# Designing an antibody Fv against a YCII-related domain

A lysine projected from a helix at the centre of this site on a YCII-related domain-containing protein, with arginines and glutamates nearby. All structures and outcomes below were computed, with each edit judged by comparing predicted interfaces rather than by experiment.

Target: MTQSFFLIQYVQTGSNALREEKRGEHIAYRKGLGEALALAGPLLDDEGRPVGSVIILAAGSKADADRLATGDPFVEAGLLALESIKPMRIAAMVPPRP

Starting Fv: VH: EVKLLESGGGLVQPGGSQKLSCAASGFKFRRYTMSWVRQAPGKGLEWIGEIIPGPGGINYTPSLKDKFIISRDNAKNTLYLQMSKVRSEDTALYYCAREGDGSLVYWGQGTTLTVSS VL: DIVMTQAAFSNPVTLGTSASISCRSSKSVETWTIFSDFYWYLQKPGQSPQLLIYQISKRASGVPDRFSSSGSGTDFTLRISRVEAEDVGVYYCAQQEYKTLTFGGGTKLEIK

Predicted starting complex, target first:
């Protein structure tokens, strides 16, 4: 294993209105992760409303993954709170289709 | 109130160099992606590139990558566009713009660069 | 490289009627990712561009509901109902694809 991945889960602690307001800063953060970002998206309730977020990051250590994950403007704004970081291996990925 | 003011345009000889500035106010400049867009006389909009906050990097329209250098000074709330070896095709109105959620929501009034023929 | 194609002119329209402006992209817009997106901008005579539409169909703040946008994949349409004199200008489509933004050539809306 030459590259380590971390599954990072957040719980949403702010409103969906705030999430929409801060979306531009969040997109810039995600662009800045570059090739380290393997997957990202909101976690949804049964009605399709955001209740959290998940990302999968390539990082050299759990401490590096934590630093990258908490650098999200959504965390600074109090919109997301870090819930867990777990090392993982990616075994398959298939892009979504419309 | 978000304000963007470009400066540094004017007349430049072919082959010369020029540096344009964009003074920003009314928002936390260091936290936003900033873009340069140009418009040649009578022509459409052409995105030059963007600079992402922090270590996020600089992205360019590929065909323009070797002509322009985008930089920023967060202490001065100023965005820069350095150009070299200018040609008559670089004559244009140059806008700076602030990215919203991937879109360019706030635009300056532009500064005109004229490359003498 | 992404190429976005628009006709240079719309047919001139009568005030109060509808106008449509089309845009075709050489690369599909993908709705499942935040790195792929589609916009409409308006540049009124003598003014800086202004954002009209983002995320294909969402109106930017302050944009009247007589502007609407639809489309998917590579084909997109901006519709203006009840055209007003202030709507005169050049309409640009634009596409975000990963780290680049590309504008269309622009379509000039004229009132007859």
């Amino acid at each position: 294993m030459t590259q380590s991945f971390f599954l990072i889960q957040y719980v949403q602690t702010g409103s969906n209105a705030l999430r929409e307001e801060k979306r531009g800063e969040h997109i810039a953060y995600r662009k800045g992760l570059g090739e380290a970002l393997a997957l990202a998206g909101p976690l949804l309730d049964d009605e399709g409303r955001p209740v959290g977020s998940v990302i999968i990051l390539a990082a050299g250590s759990k401490a590096d993954a934590d630093r990258l994950a908490t650098g999200d403007p959504f965390v600074e704004a109090g919109l997301l709170a870090l819930e867990s970081i777990k090392p993982m291996r990616i075994a398959a990925m298939v892009p979504p289709r419309p | 109130e978000v304000k963007l003011l470009e400066s540094g345009g004017g007349l430049v000889q072919p082959g010369g160099s020029q540096k344009l500035s964009c003074a920003a106010s009314g928002f936390k400049f260091r936290r936003y992606t900033m873009s340069w867009v140009r418009q040649a006389p009578g022509k459409g909009l052409e995105w030059i590139g963007e600079i992402i906050p922090g270590p996020g990097g600089i992205n360019y329209t590929p065909s323009l990558k070797d002509k322009f250098i985008i930089s920023r000074d967060n202490a001065k709330n100023t965005l820069y566009l350095q150009m070299s070896k200018v040609r008559s095709e670089d004559t244009a109105l140059y806008y700076c713009a602030r990215e919203g959620d991937g879109s360019l929501v706030y635009w300056g009034q532009g500064t005109t660069l004229t490359v003498s023929s | 490289d992404i190429v976005m194609t628009q006709a240079a002119f719309s047919n001139p329209v009568t005030l109060g009627t509808s106008a449509s402006i089309s845009c075709r992209s050489s690369k599909s817009v993908e709705t499942w990712t935040i790195f792929s997106d589609f916009y409409w901008y308006l540049q009124k005579p003598g003014q800086s561009p202004q954002l009209l539409i983002y995320q294909i169909s969402k109106r930017a703040s302050g944009v009247p509901d007589r502007f609407s946008s639809s489309g998917s994949g590579t084909d997109f349409t901006l519709r203006i109902s009840r055209v007003e004199a202030e709507d005169v200008g050049v309409y640009y489509c634009a596409q975000q694809e990963y780290k680049t933004l590309t504008f269309g050539g622009g379509t000039k809306l004229e009132i007859k």

Binder residues are labelled heavy or light and numbered sequentially along each chain. The lysine, target K31, initially formed salt bridges with heavy E50 and heavy E99. Each step was compared with the reference, the best design up to that point.

## Step 1: heavy G100N

Heavy G100N ranked worse. This CDR-H3 glycine had grazed target G24 and E25, and with asparagine the complex could not be placed reliably. The loop may have needed glycine's small size or backbone freedom.

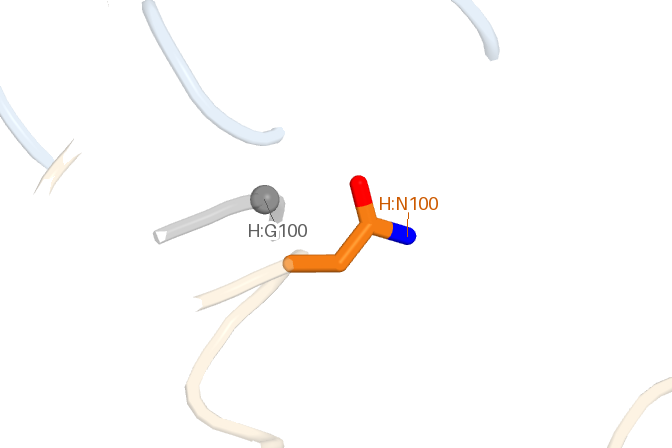
Heavy G100N, with the old side chain gray and the new one orange; target residues are blue in close-ups, but none was near enough here. Only one of the repeated predictions is pictured each time, with dashes for its possible hydrogen bonds; the text counts only contacts that most of the models share.

## Step 2: heavy Y32L + light I34G

Heavy Y32L + light I34G was strongly disfavored by the calculation, and no trustworthy pose emerged. In CDR-H1, the tyrosine had rested against target E25 and hydrogen-bonded to it, a bond leucine cannot make. In CDR-L1, the isoleucine had covered target I27 and R30. Either loss, or both, could have been responsible.

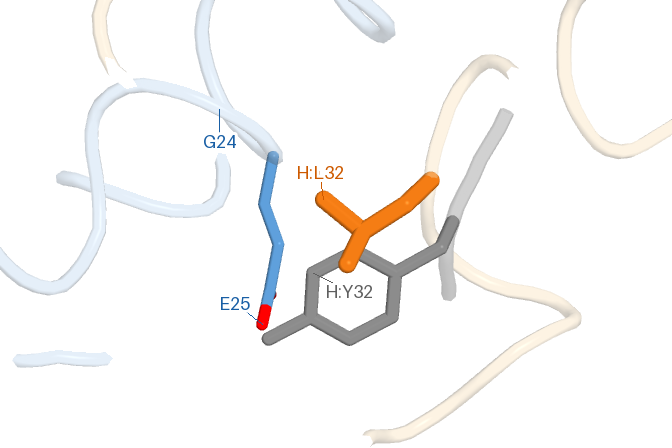
Heavy Y32L beside target G24 and E25.

## Step 3: light Y98L

Light Y98L ranked about the same and was not kept. The CDR-L3 tyrosine had only brushed target K31 and G34, and leucine still brushed K31. Such a peripheral ring apparently contributed little.

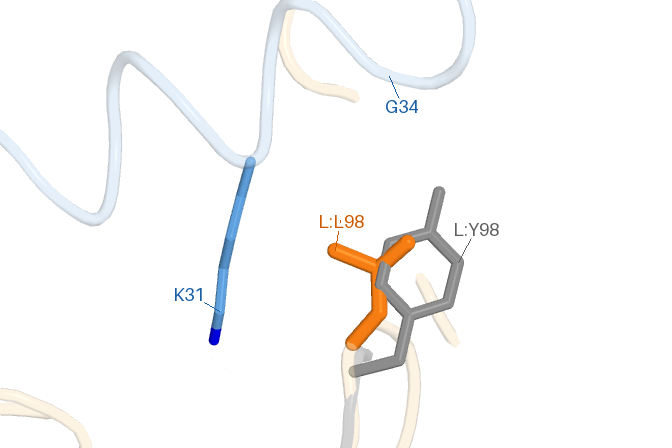
Light Y98L beside target K31 and G34.

## Step 4: heavy P53R

Heavy P53R left predicted binding essentially unchanged and was set aside. In CDR-H2, arginine made fuller contact with target A28 than proline had. However, heavy Y32 and heavy D101 lost their packing against target E25 and R23, respectively, perhaps cancelling the gain.

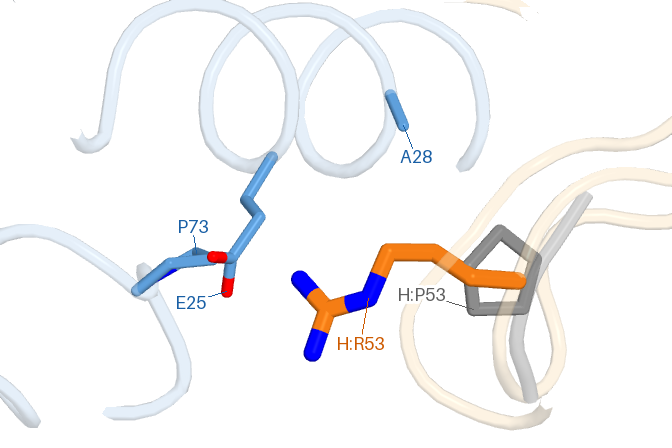
Heavy P53R with target E25, A28 and P73.

## Step 5: light F35M

With light F35M, the design ranked far worse. The CDR-L1 phenylalanine had lain against target R30, K31 and L37, whereas methionine left the pose uncertain. A flexible chain was probably a poor substitute for a flat, rigid ring.

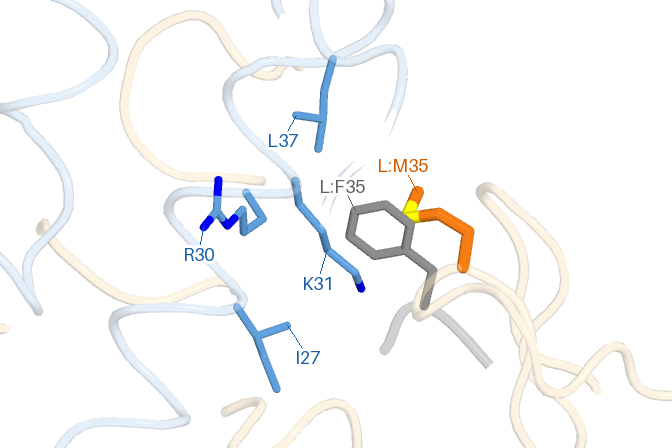
Light F35M among target I27, R30, K31 and L37.

## Step 6: light Y98F

Light Y98F was neither favored nor disfavored, so the reference stood. Phenylalanine retained a glancing contact with target K31. Together with step 3, this suggested that neither the hydroxyl nor the ring mattered much here.

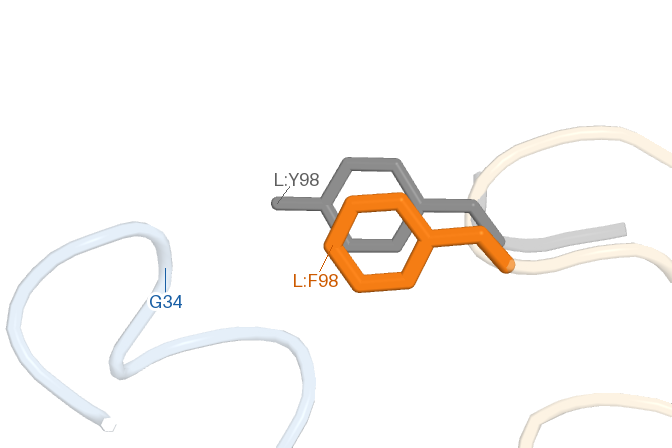
Light Y98F near target G34.

## Step 7: light F35Y

Light F35Y ranked level with the reference and was not adopted. Tyrosine only skimmed target R30 and K31, and heavy E50 lost its salt bridge to K31. Possibly in compensation, light W32 reached target P95, and heavy D101 no longer sat near the like charge of target E20. Given the methionine result, an aromatic ring seemed to be what this position needed.

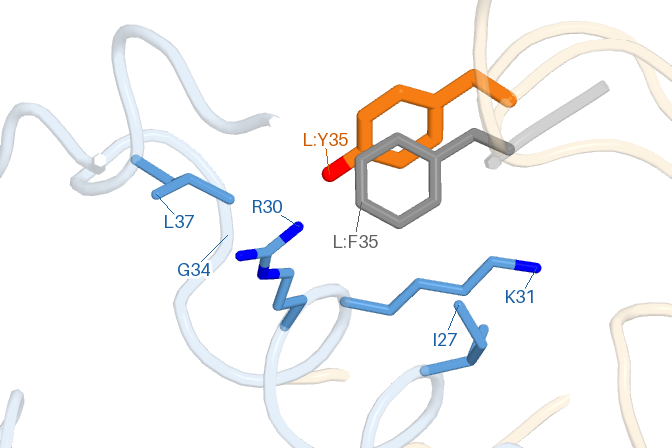
Light F35Y among target I27, R30, K31, G34 and L37.

## Step 8: light I34E

Light I34E was predicted to bind far more tightly and became the reference. Isoleucine had offered only nonpolar contact to target I27 and R30. Glutamate still lay against I27 while forming a salt bridge with R30. Its methylene groups and terminal charge apparently suited this mixed patch.

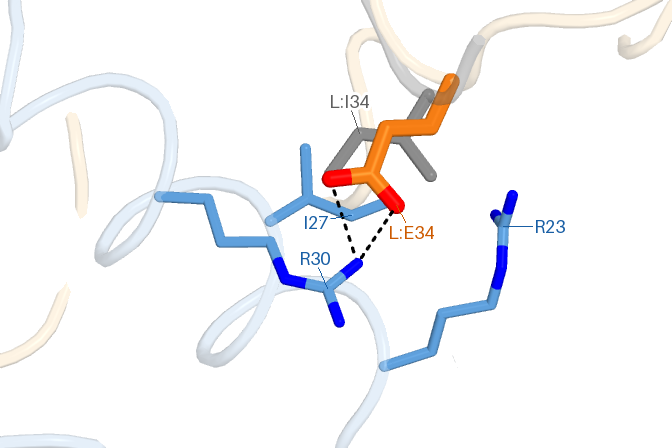
Light I34E with target R23, I27 and R30.

## Step 9: heavy I52A + heavy E99Q

Heavy I52A + heavy E99Q ranked better, and both edits were carried forward. In CDR-H2, isoleucine had touched target K31 and G32, while alanine kept only K31. In CDR-H3, glutamine replaced a salt bridge to K31 with a hydrogen bond.

Heavy G56 gained a backbone-to-backbone hydrogen bond with target G32, heavy P53 settled against target A28, and heavy E50 against K31, although light F35 lost its packing with target R30. The smaller alanine may have let CDR-H2 approach the helix, but neither edit was tried alone.

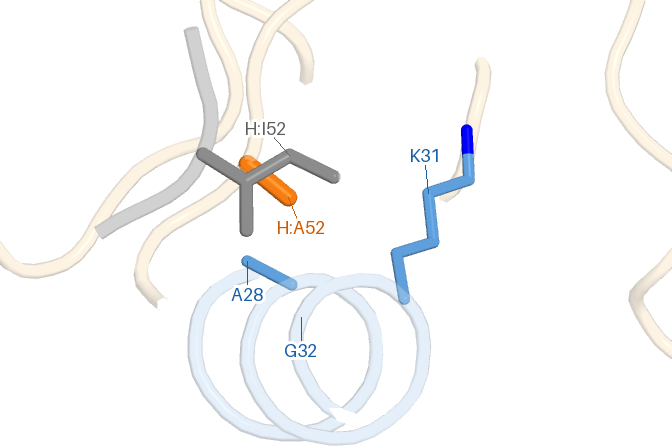
Heavy I52A with target A28, K31 and G32.

## Step 10: heavy D101G

The calculation disfavored heavy D101G. The CDR-H3 aspartate had nestled against target R23 and formed a salt bridge with it. Glycine offered only a backbone hydrogen bond, which was probably too little to replace the charge pair.

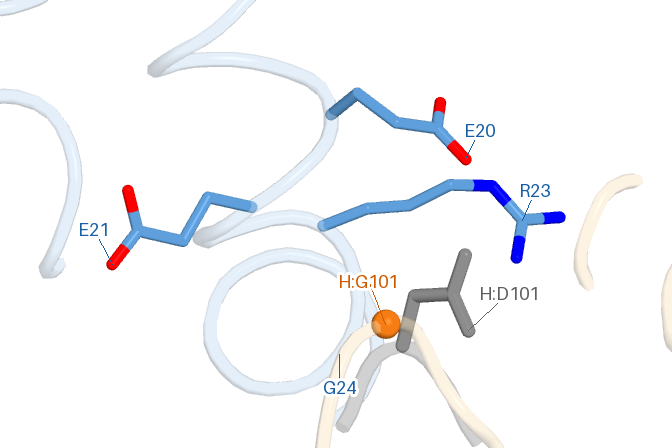
Heavy D101G with target E20, E21, R23 and G24, the old binder overlaid on the new pose.

## Step 11: heavy E50D

Heavy E50D was predicted to bind more weakly. Aspartate preserved the salt bridge from CDR-H2 to target K31 but no longer lay along the lysine. Being one methylene shorter, it seemingly supplied the charge without the fit.

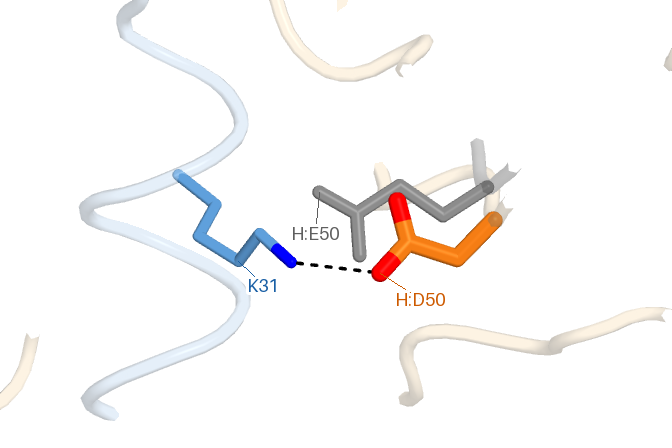
Heavy E50D facing target K31.

## Step 12: light W32T

Light W32T ranked worse. The CDR-L1 tryptophan had leaned on target P96, whereas threonine made no lasting contact. Aromatic rings stack well against proline, and the small side chain presumably could not span the gap.

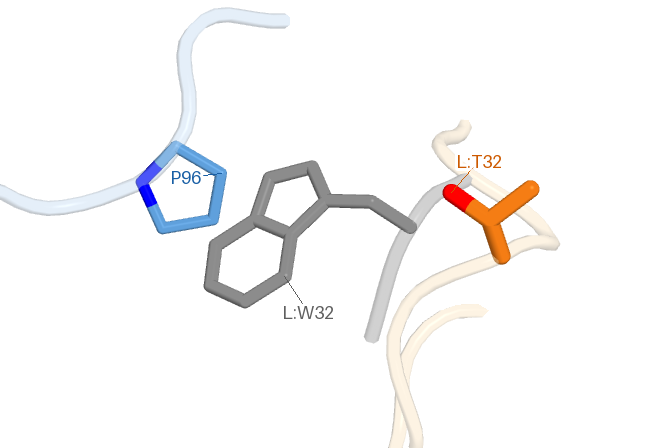
Light W32T near target P96.

## Step 13: light Q96E

Light Q96E was favored by the calculation and became the reference. The CDR-L3 glutamine had only grazed target K31, but the similarly sized glutamate formed a salt bridge with it. Light F35 also regained contact with target R30. The added charge likely helped because it required almost no change in shape.

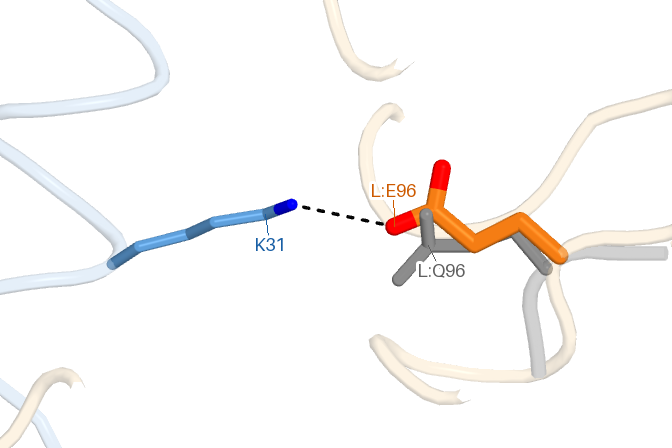
Light Q96E facing target K31.

## Step 14: heavy T33S

Heavy T33S ranked worse. Both residues at this CDR-H1 position made only faint contact with target A28 and K31, and heavy R31 even gained a salt bridge to target E25. The contacts did not explain the result.

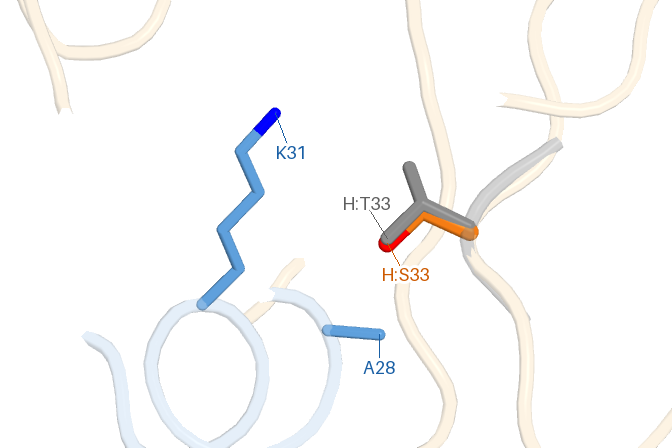
Heavy T33S with target A28 and K31.

## Step 15: heavy P53L + heavy G54F

Heavy P53L + heavy G54F was predicted to bind far more weakly. In CDR-H2, leucine lost proline's contact with target A28. Where glycine had just met target G32, phenylalanine pressed against A28, Y29 and G32. The pose shifted, and heavy E50 lost both its packing and its salt bridge with target K31. Added bulk may have displaced the binder, though the two edits could not be separated.

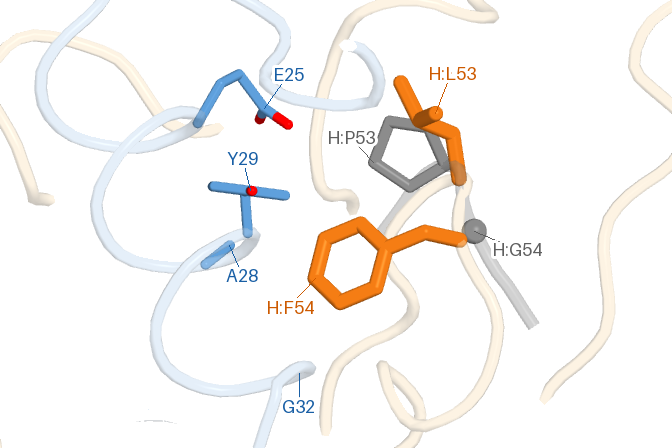
Heavy P53L + heavy G54F with target E25, A28, Y29 and G32, the old binder overlaid on the new pose.

## Step 16: heavy R31Y

The calculation strongly disfavored heavy R31Y. The CDR-H1 arginine had lain across target E25 and P73 and formed a salt bridge with target E76, which tyrosine scarcely reached. Heavy E50 also lost its packing with target K31, and heavy Q99 its hydrogen bond. The arginine thus appeared to steady the wider interface.

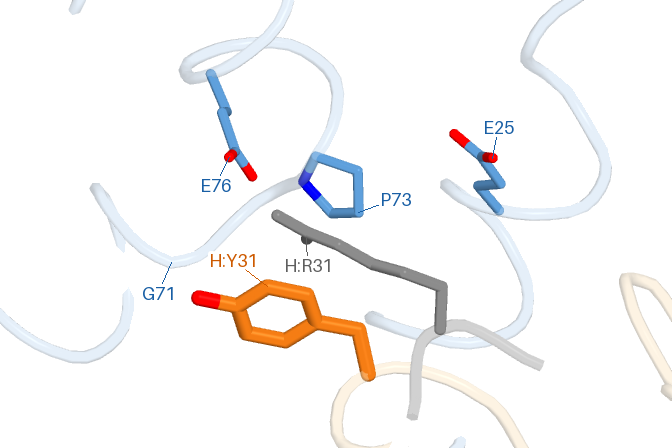
Heavy R31Y with target E25, G71, P73 and E76.

## What the target wants

The best design came from step 13 and carried heavy I52A + heavy E99Q + light I34E + light Q96E. It ranked far better than the start, and its interface was predicted with confidence.

Final Fv: VH: EVKLLESGGGLVQPGGSQKLSCAASGFKFRRYTMSWVRQAPGKGLEWIGEIAPGPGGINYTPSLKDKFIISRDNAKNTLYLQMSKVRSEDTALYYCARQGDGSLVYWGQGTTLTVSS VL: DIVMTQAAFSNPVTLGTSASISCRSSKSVETWTEFSDFYWYLQKPGQSPQLLIYQISKRASGVPDRFSSSGSGTDFTLRISRVEAEDVGVYYCAQEEYKTLTFGGGTKLEIK

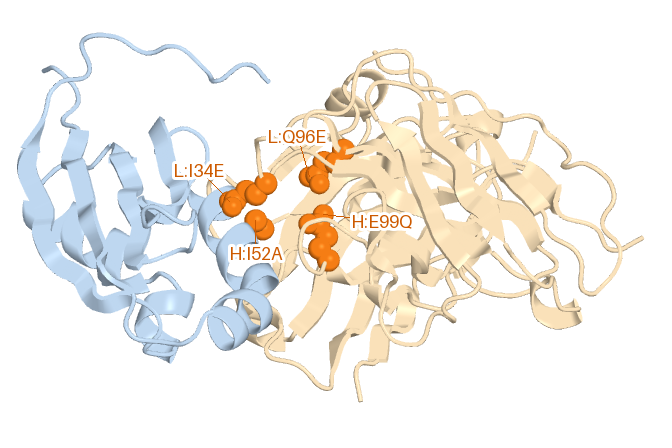
The final complex, with the target pale blue, the binder pale orange and the changed side chains as orange spheres.

The predictions favored acidic partners for the target's basic residues: light E34 for R30, heavy D101 for R23, and heavy E50 and light E96 for K31. Placement seemed to matter as much as charge, since heavy position 50 preferred glutamate to aspartate, and neutral heavy Q99 served well alongside small heavy A52.

The target's acidic side was best met by heavy R31 at E76, with heavy Y32 hydrogen-bonding to E25. Aromatic rings were favored at light position 35, against target R30, K31 and L37, and at light position 32, against target P96. Light position 98 tolerated both substitutions tried.

The predictions argued against removing those charge pairs or the CDR-L1 rings, shortening heavy T33, replacing heavy G100 with asparagine, or enlarging heavy positions 53 and 54 together.